The target is a DUF3168 domain-containing protein from Robiginitomaculum sp.

Target sequence: MSKGPELSLQEAVFSHLQQDTNVQNALGSPVRLYDDPPSSPMYPFVSFGRHQFRPLDGDQAALIEQELSLHVWSRYSGKTEGLQVLQALREAVQSIPASMDDHVLIDLRVVFADTLRAKDGRVFQSILRLRALTQPIS

Starting minibinder sequence: MSEEEREKARLSAKAAEEIKRAFKLWRDMDKRDGGARRAARRKYLRLYRKYERQGLEDMAEIVRSLMKAQFGDQ

The predicted pose of the binder on its target:
């Protein structure tokens, strides 16, 4: 059974960010990047967010558009810490390898970024939204 | 035997990076520039033929799919 496009992309992003020096400097080593964060995570940390899948029309080979969000969580110093993490992520995702499990990453772009104070007032949240074009190899 | 599989994997990874670069060039070009469009199509065609010769049929199919999506009625 080949790996699905969403999991292939998420694992490629995870693996690449774990190895990036600037991301490690911002989020620790091992990088505090979670699908399901622990109940009391150390700040700053990043979590995977919304993941959308959209096949492109008119092609039997099934070119696939995906959108994946990363959420940066920061507890202090206003927006500075969160913005520093955001920039490390934005730079690192530019070099994710094109070869992924069972898929090729044809294109990856940052299509949206934002930073705001979260509802509880002590936490800042940054959102980095990626758009990827992928196609299955097999 | 595993040496052959490693070489094919290496060629496939290189091809994936070449496809990504070719897509970026097409994406970033001025689509109104007919010369640029023709050059982008020639780039994909060269990659398609190369991957066929190398026995990388999955990579060739990806290029064919991109050409259909980007230039199919031309």
């Amino acid at each position: 059974m080949s790996k699905g496009p969403e999991l292939s992309l998420q694992e490629a992003v995870f693996s690449h960010l774990q190895q990036d020096t600037n991301v490690q400097n911002a989020l620790g080593s091992p990088v505090r990047l979670y699908d399901d964060p622990p109940s009391s995570p150390m700040y700053p940390f990043v979590s995977f967010g919304r993941h959308q899948f959209r096949p492109l029309d008119g092609d039997q080979a099934a070119l696939i558009e995906q959108e994946l969000s990363l959420h940066v969580w920061s507890r202090y110093s206003g927006k500075t810490e969160g913005l520093q993490v955001l920039q490390a992520l934005r730079e690192a995702v530019q070099s994710i390898p094109a070869s992924m499990d069972d898929h090729v990453l044809i294109d990856l772009r940052v299509v949206f970024a934002d930073t705001l104070r979260a509802k509880d007032g002590r936490v800042f949240q940054s959102i980095l939204r990626l758009r990827a074009l992928t196609q299955p190899i097999s | 035997m595993s040496e052959e599989e490693r070489e094919k994997a290496r060629l496939s990874a290189k091809a994936a990076e070449e496809i990504k670069r070719a897509f970026k060039l097409w994406r970033d070009m001025d689509k109104r520039d007919g010369g640029a469009r023709r050059a982008a199509r020639r780039k994909y065609l060269r990659l398609y033929r190369k991957y066929e010769r190398q026995g990388l049929e999955d990579m060739a199919e990806i290029v064919r799919s991109l050409m259909k999506a980007q230039f199919g009625d031309q």

All structures and effects on binding are computed predictions, and none has been confirmed by experiment.

## Mutant 1

The binder receives Arg32Lys and Glu61Gln. Arg32, in a loop, makes no lasting target contact, while Glu61, in helix 3, grazes target Gln135. The pair is predicted to worsen binding greatly. No reliable complex is modelled, which these sparse contacts do not explain. The starting design remains the parent.

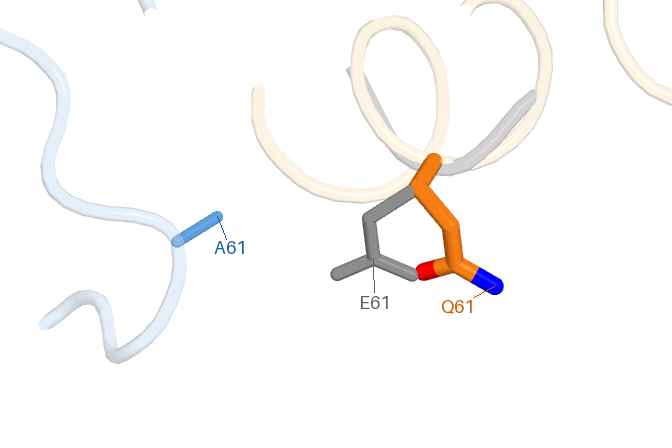
Glu61Gln overlaid on the parent's pose, with the old side chain gray, the new one orange and target Ala61 blue. In every panel, a dashed line is a polar contact in that particular model; the description keeps to bonds found in a majority of the models.

## Mutant 2

Arg27Glu accompanies Glu61Leu. Binder Arg27, in helix 1, forms a salt bridge with target Asp107 and lies against the like-charged Arg109. The change is computed to be roughly neutral and is not kept. Glu27 rests against target Arg109, Leu61 remains peripheral, and binder Asp58 gains a hydrogen bond to the target's Ser138 backbone. Relief of charge repulsion may offset the lost salt bridge.

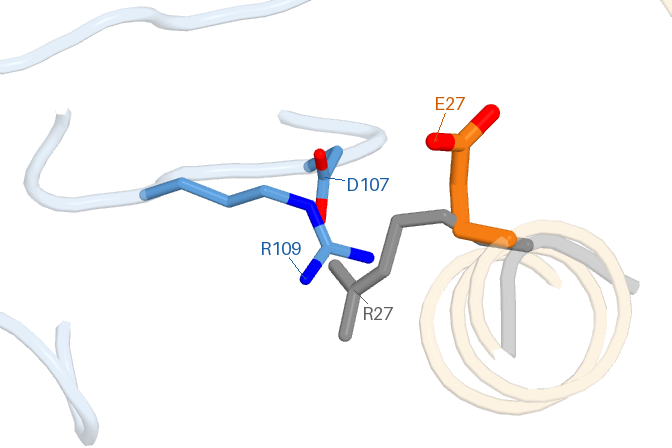
Arg27Glu beside target Asp107 and Arg109.

## Mutant 3

Lys20Val is paired with Ser65Asn. Lys20, in helix 1, hydrogen-bonds to the target's Ile96 backbone and touches Ala98; Ser65, in helix 3, skims target Ala61, Leu63 and Gln135. This variant is expected to bind less avidly than the parent. Val20 meets target Ile106, and Asn65 hydrogen-bonds to target Gln135. These gains probably cannot replace the backbone bond, which a valine side chain cannot make.

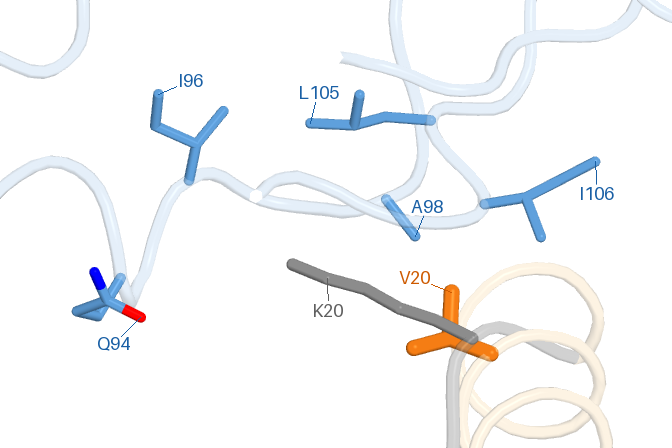
Lys20Val near target Ile96, Ala98 and Ile106.

## Mutant 4

Lys20Trp and Phe23Asn replace that same lysine and a helix 1 ring lying against target Ile106, Asp107 and Leu133. Given both, the model expects greatly diminished binding. The binder docks differently, with Trp20 on target Arg131 and Asn23 on target Leu56. Added bulk at 20, lost hydrophobic surface at 23, or both may disfavor the original pose.

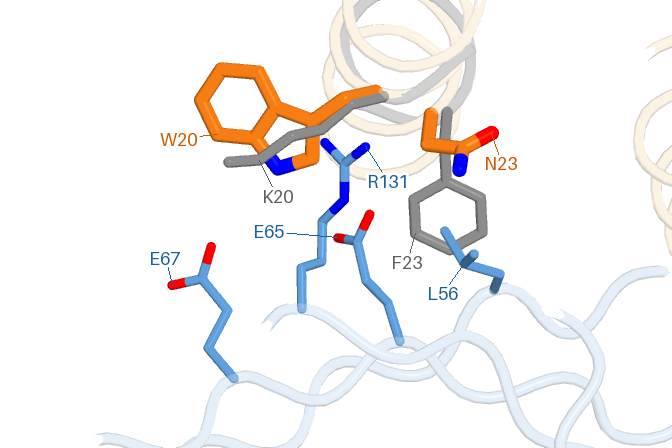
Lys20Trp and Phe23Asn near target Leu56 and Arg131, with the parent overlaid on the new pose.

## Mutant 5

Arg27Tyr and Asp28Met replace helix 1 residues that form salt bridges with target Asp107 and Arg109, respectively. Together they sharply worsen predicted binding, and the binder cannot be placed with confidence. Losing the Asp107 bridge is tolerated in mutant 2, so the cost may come from losing both bridges or from the new uncharged side chains.

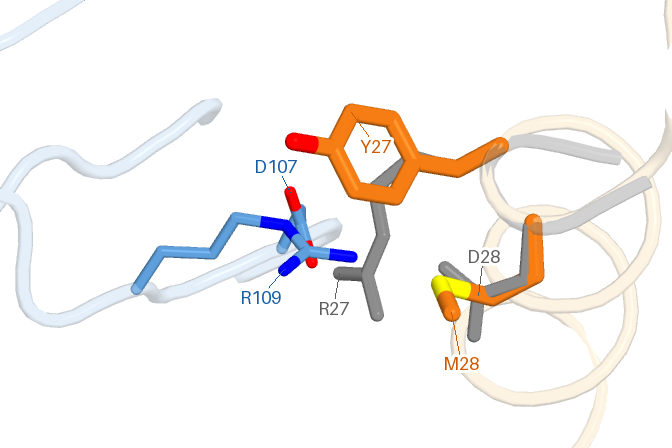
Arg27Tyr and Asp28Met overlaid on the parent's pose, beside target Asp107 and Arg109.

## Mutant 6

Ala16Phe and Glu17Phe both lie in helix 1. Ala16 nestles against target Ala98, Ser99 and Val104, while Glu17 touches target Ala98 and hydrogen-bonds to its backbone. The change severely hurts modelled binding, leaving no dependable pose. Two large rings may crowd this close approach, and phenylalanine cannot supply the side-chain hydrogen bond.

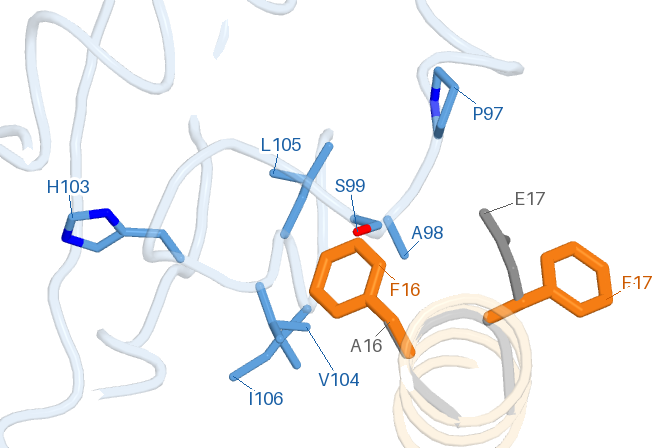
Ala16Phe and Glu17Phe overlaid on the parent's pose, near target Ala98, Ser99 and Val104.

## Mutant 7

Glu17Phe now comes with Ser65Arg, replacing the partner of target Ala98 and the small serine near target Gln135. The variant is predicted to bind far less avidly than the parent, and its placement is uncertain. Glu17Phe, shared with mutant 6, is a plausible cause, although the long arginine may also fit poorly.

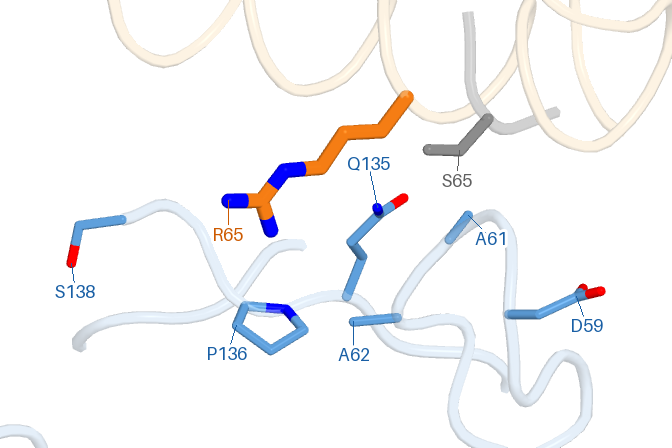
Ser65Arg near target Asp59, Ala61 and Gln135.

## Mutant 8

Ala16Lys and Asp28Glu lengthen the side chains facing target Ala98 and Arg109, respectively. With these substitutions, much weaker binding is expected. No convincing complex emerges. Glutamate preserves the charge at 28, so a long, charged lysine in alanine's snug site seems the likelier problem, though neither is tested alone.

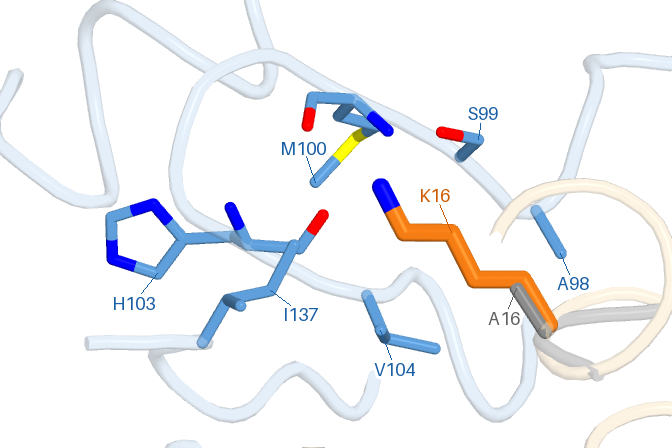
Ala16Lys overlaid on the parent's pose, near target Ala98, Ser99 and Val104.

## Mutant 9

Leu25Ile is combined with Ala69Tyr. Leu25, in helix 1, has no persistent target contact, and Ala69, in helix 3, only brushes target Leu63. The pair improves predicted binding and gives the new parent. Ile25 stays out of the interface, whereas Tyr69 lies against target Leu56 and Leu63. The ring probably helps by covering hydrophobic surface beyond alanine's reach.

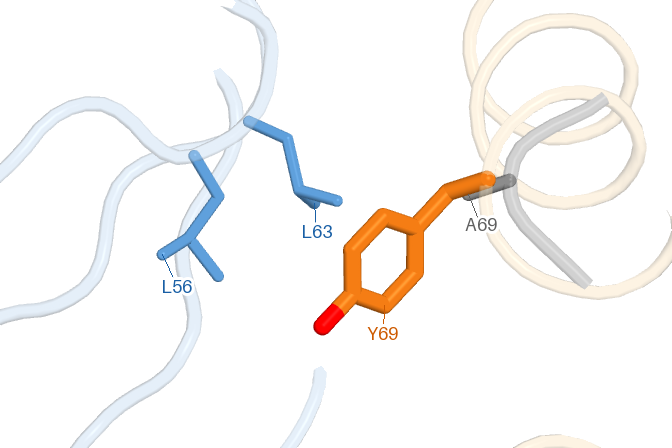
Ala69Tyr with target Leu56 and Leu63.

## Mutant 10

The substitutions are Lys20Arg and Ile62Val. In this parent, Lys20 bonds to the target's Ile96 backbone and touches Ala98 and Ile106; Ile62, in helix 3, contacts target Val104 and Gln135. The change helps computed binding, and this mutant becomes the parent. Arg20 keeps lysine's partners, while Val62 trades target Val104 for Ile106. Subtly better packing is possible, but the contacts do not show which substitution matters.

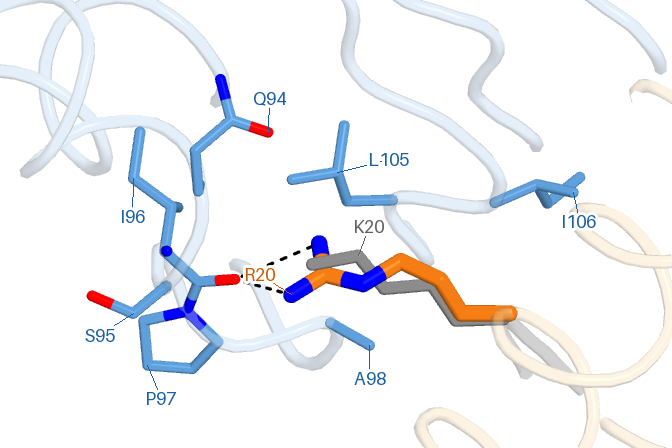
Lys20Arg with target Ile96, Ala98 and Ile106.

## Mutant 11

Arg27Asp reverses the charge facing target Asp107, and Leu66Phe enlarges a helix 3 residue resting on target Leu63 and Ile106. The variant is expected to bind far less avidly than the parent. It has no trustworthy docked structure. Since glutamate is tolerated at 27, crowding by Phe66 is plausible, although the shorter aspartate may behave differently.

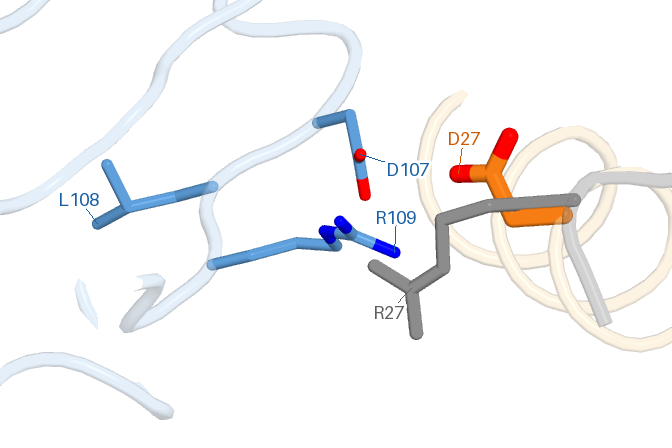
Arg27Asp overlaid on the parent's pose, beside target Asp107 and Arg109.

## Mutant 12

Arg20Lys restores lysine opposite target Ile96. Asp58Glu extends a helix 3 residue that touches target Ile137 and hydrogen-bonds to the Ser138 backbone. Given both, the model expects essentially unaltered binding, so the parent stands. Lys20 retains arginine's contacts, while Glu58 keeps target Ile137 but loses its hydrogen bond. That bond appears dispensable, and either basic residue seems acceptable at 20.

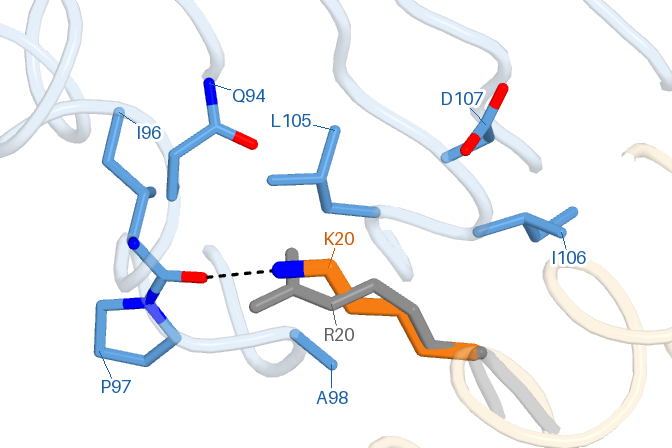
Arg20Lys with target Ile96, Ala98 and Ile106.

## Mutant 13

Ser65Ile joins Leu66Phe. The parent's Ser65 now touches target Leu63 and hydrogen-bonds to Gln135, while its Leu66 sits on target Leu63 and Ile106. The pair greatly worsens predicted binding, with no well-defined complex. A second large loss involving Phe66 suggests that the ring fits badly, though isoleucine at 65 also adds bulk and removes a hydrogen-bonding group.

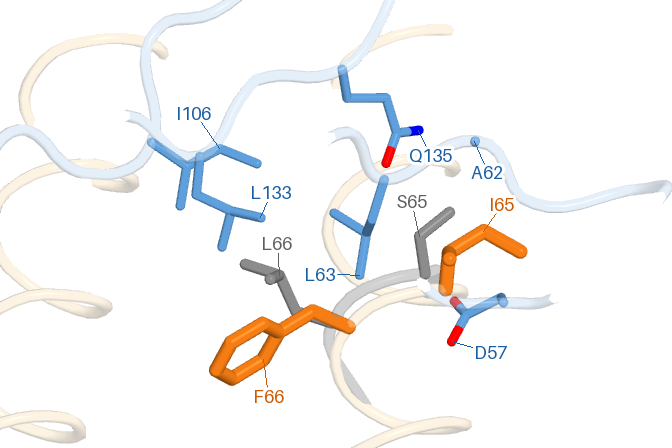
Ser65Ile and Leu66Phe overlaid on the parent's pose, near target Leu63, Ile106 and Gln135.

## Mutant 14

Ala13Ser, in helix 1, and Glu61Gln alter residues that just reach target Ser99 and Gln135, respectively. The change is about neutral for modelled binding and is not carried forward. Both contacts remain marginal. Tolerance of Gln61 points toward Arg32Lys as the problem in mutant 1, although the parents differ.

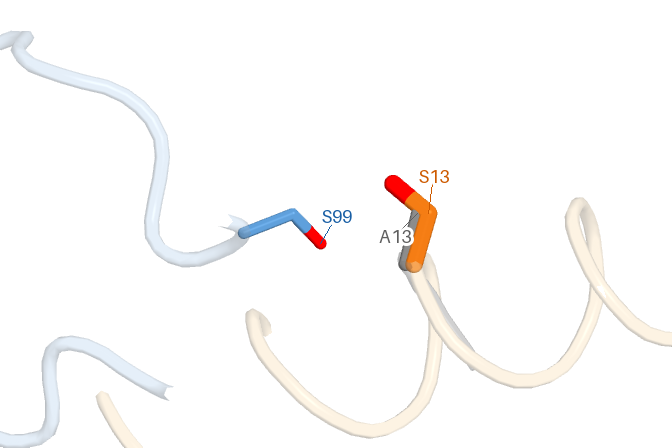
Ala13Ser beside target Ser99.

## Mutant 15

Arg20Trp replaces the hydrogen-bond donor to target Ile96, and Val62Thr adds polarity where valine meets target Ile106 and Gln135. This variant is predicted to bind much less avidly than the parent and cannot be reliably docked. As in mutant 4, tryptophan may be too bulky and rigid at 20; burying threonine's hydroxyl could add to the cost.

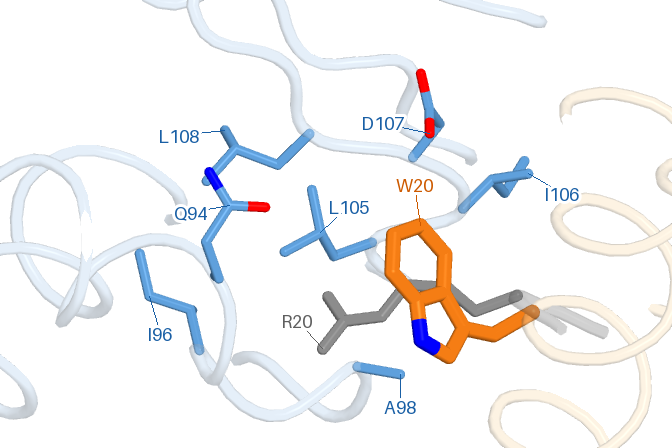
Arg20Trp near target Ile96, Ala98 and Ile106.

## Mutant 16

Phe23Tyr adds a hydroxyl to the ring on target Ile106, Asp107 and Leu133, and Val62Ile enlarges the residue on target Ile106 and Gln135. Little change in binding is expected, and the parent is retained. Tyr23 keeps the same partners, Ile62 adds target Val104, and binder Arg20 gains a bond to the target's Leu105 backbone. Both substitutions probably preserve the essential hydrophobic packing.

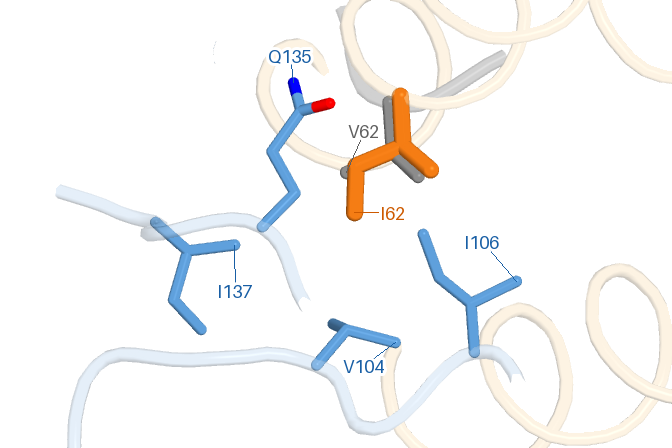
Val62Ile with target Val104, Ile106 and Gln135.

## Mutant 17

Glu17Arg and Arg20Leu replace the residues that hydrogen-bond to the target backbone at Ala98 and Ile96, respectively. The combination is predicted to worsen binding severely, and no credible pose results. Charge reversal at 17 and a nonpolar side chain at 20 may undo both attachments to this target loop.

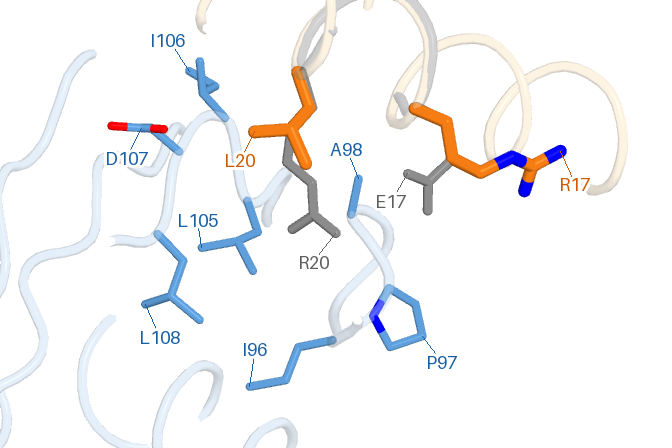
Glu17Arg and Arg20Leu overlaid on the parent's pose, near target Ile96, Ala98 and Ile106.

## Final design and target preferences

The best design is mutant 10, carrying Lys20Arg, Leu25Ile, Ile62Val and Ala69Tyr. Its interface is confidently modelled, and its predicted binding is far better than that of the start.

Final sequence: MSEEEREKARLSAKAAEEIRRAFKIWRDMDKRDGGARRAARRKYLRLYRKYERQGLEDMAEVVRSLMKYQFGDQ

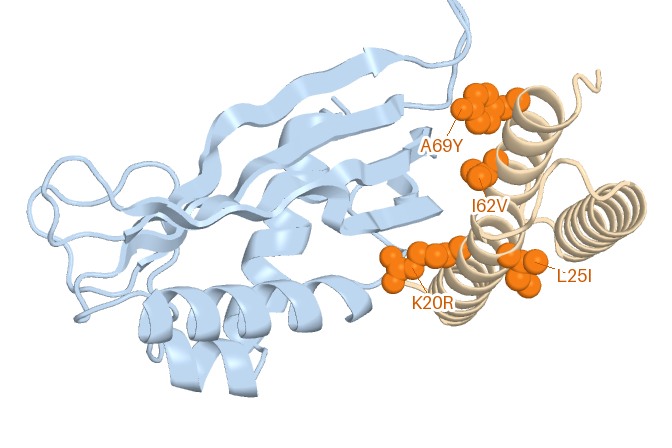
The final complex, with the target pale blue, the binder pale orange and side chains that differ from the start as orange spheres.

The predictions favor two binder helices covering the target's hydrophobic surface around Ile106, with hydrogen bonds at the edges. On helix 1, they favor a small alanine at 16, glutamate at 17 and arginine or lysine at 20 against the target's Ile96 to Ala98 loop. Phenylalanine or tyrosine at 23 covers target Ile106 and Leu133.

On helix 3, they favor valine or isoleucine at 62, a small polar serine at 65, leucine at 66 and tyrosine at 69, which reaches target Leu56 and Leu63. Binder Met59, never varied, contacts target Val104 and Ile137. Binder positions 13, 58 and 61 appear more permissive, and 27 accepts glutamate.

The predictions disfavor bulk at 16, phenylalanine or arginine at 17, hydrophobic residues at 20, loss of the ring at 23, neutralizing 27 and 28 together, and larger residues at 65 and 66. Because every substitution is tested with a partner, these single-position preferences remain inferences.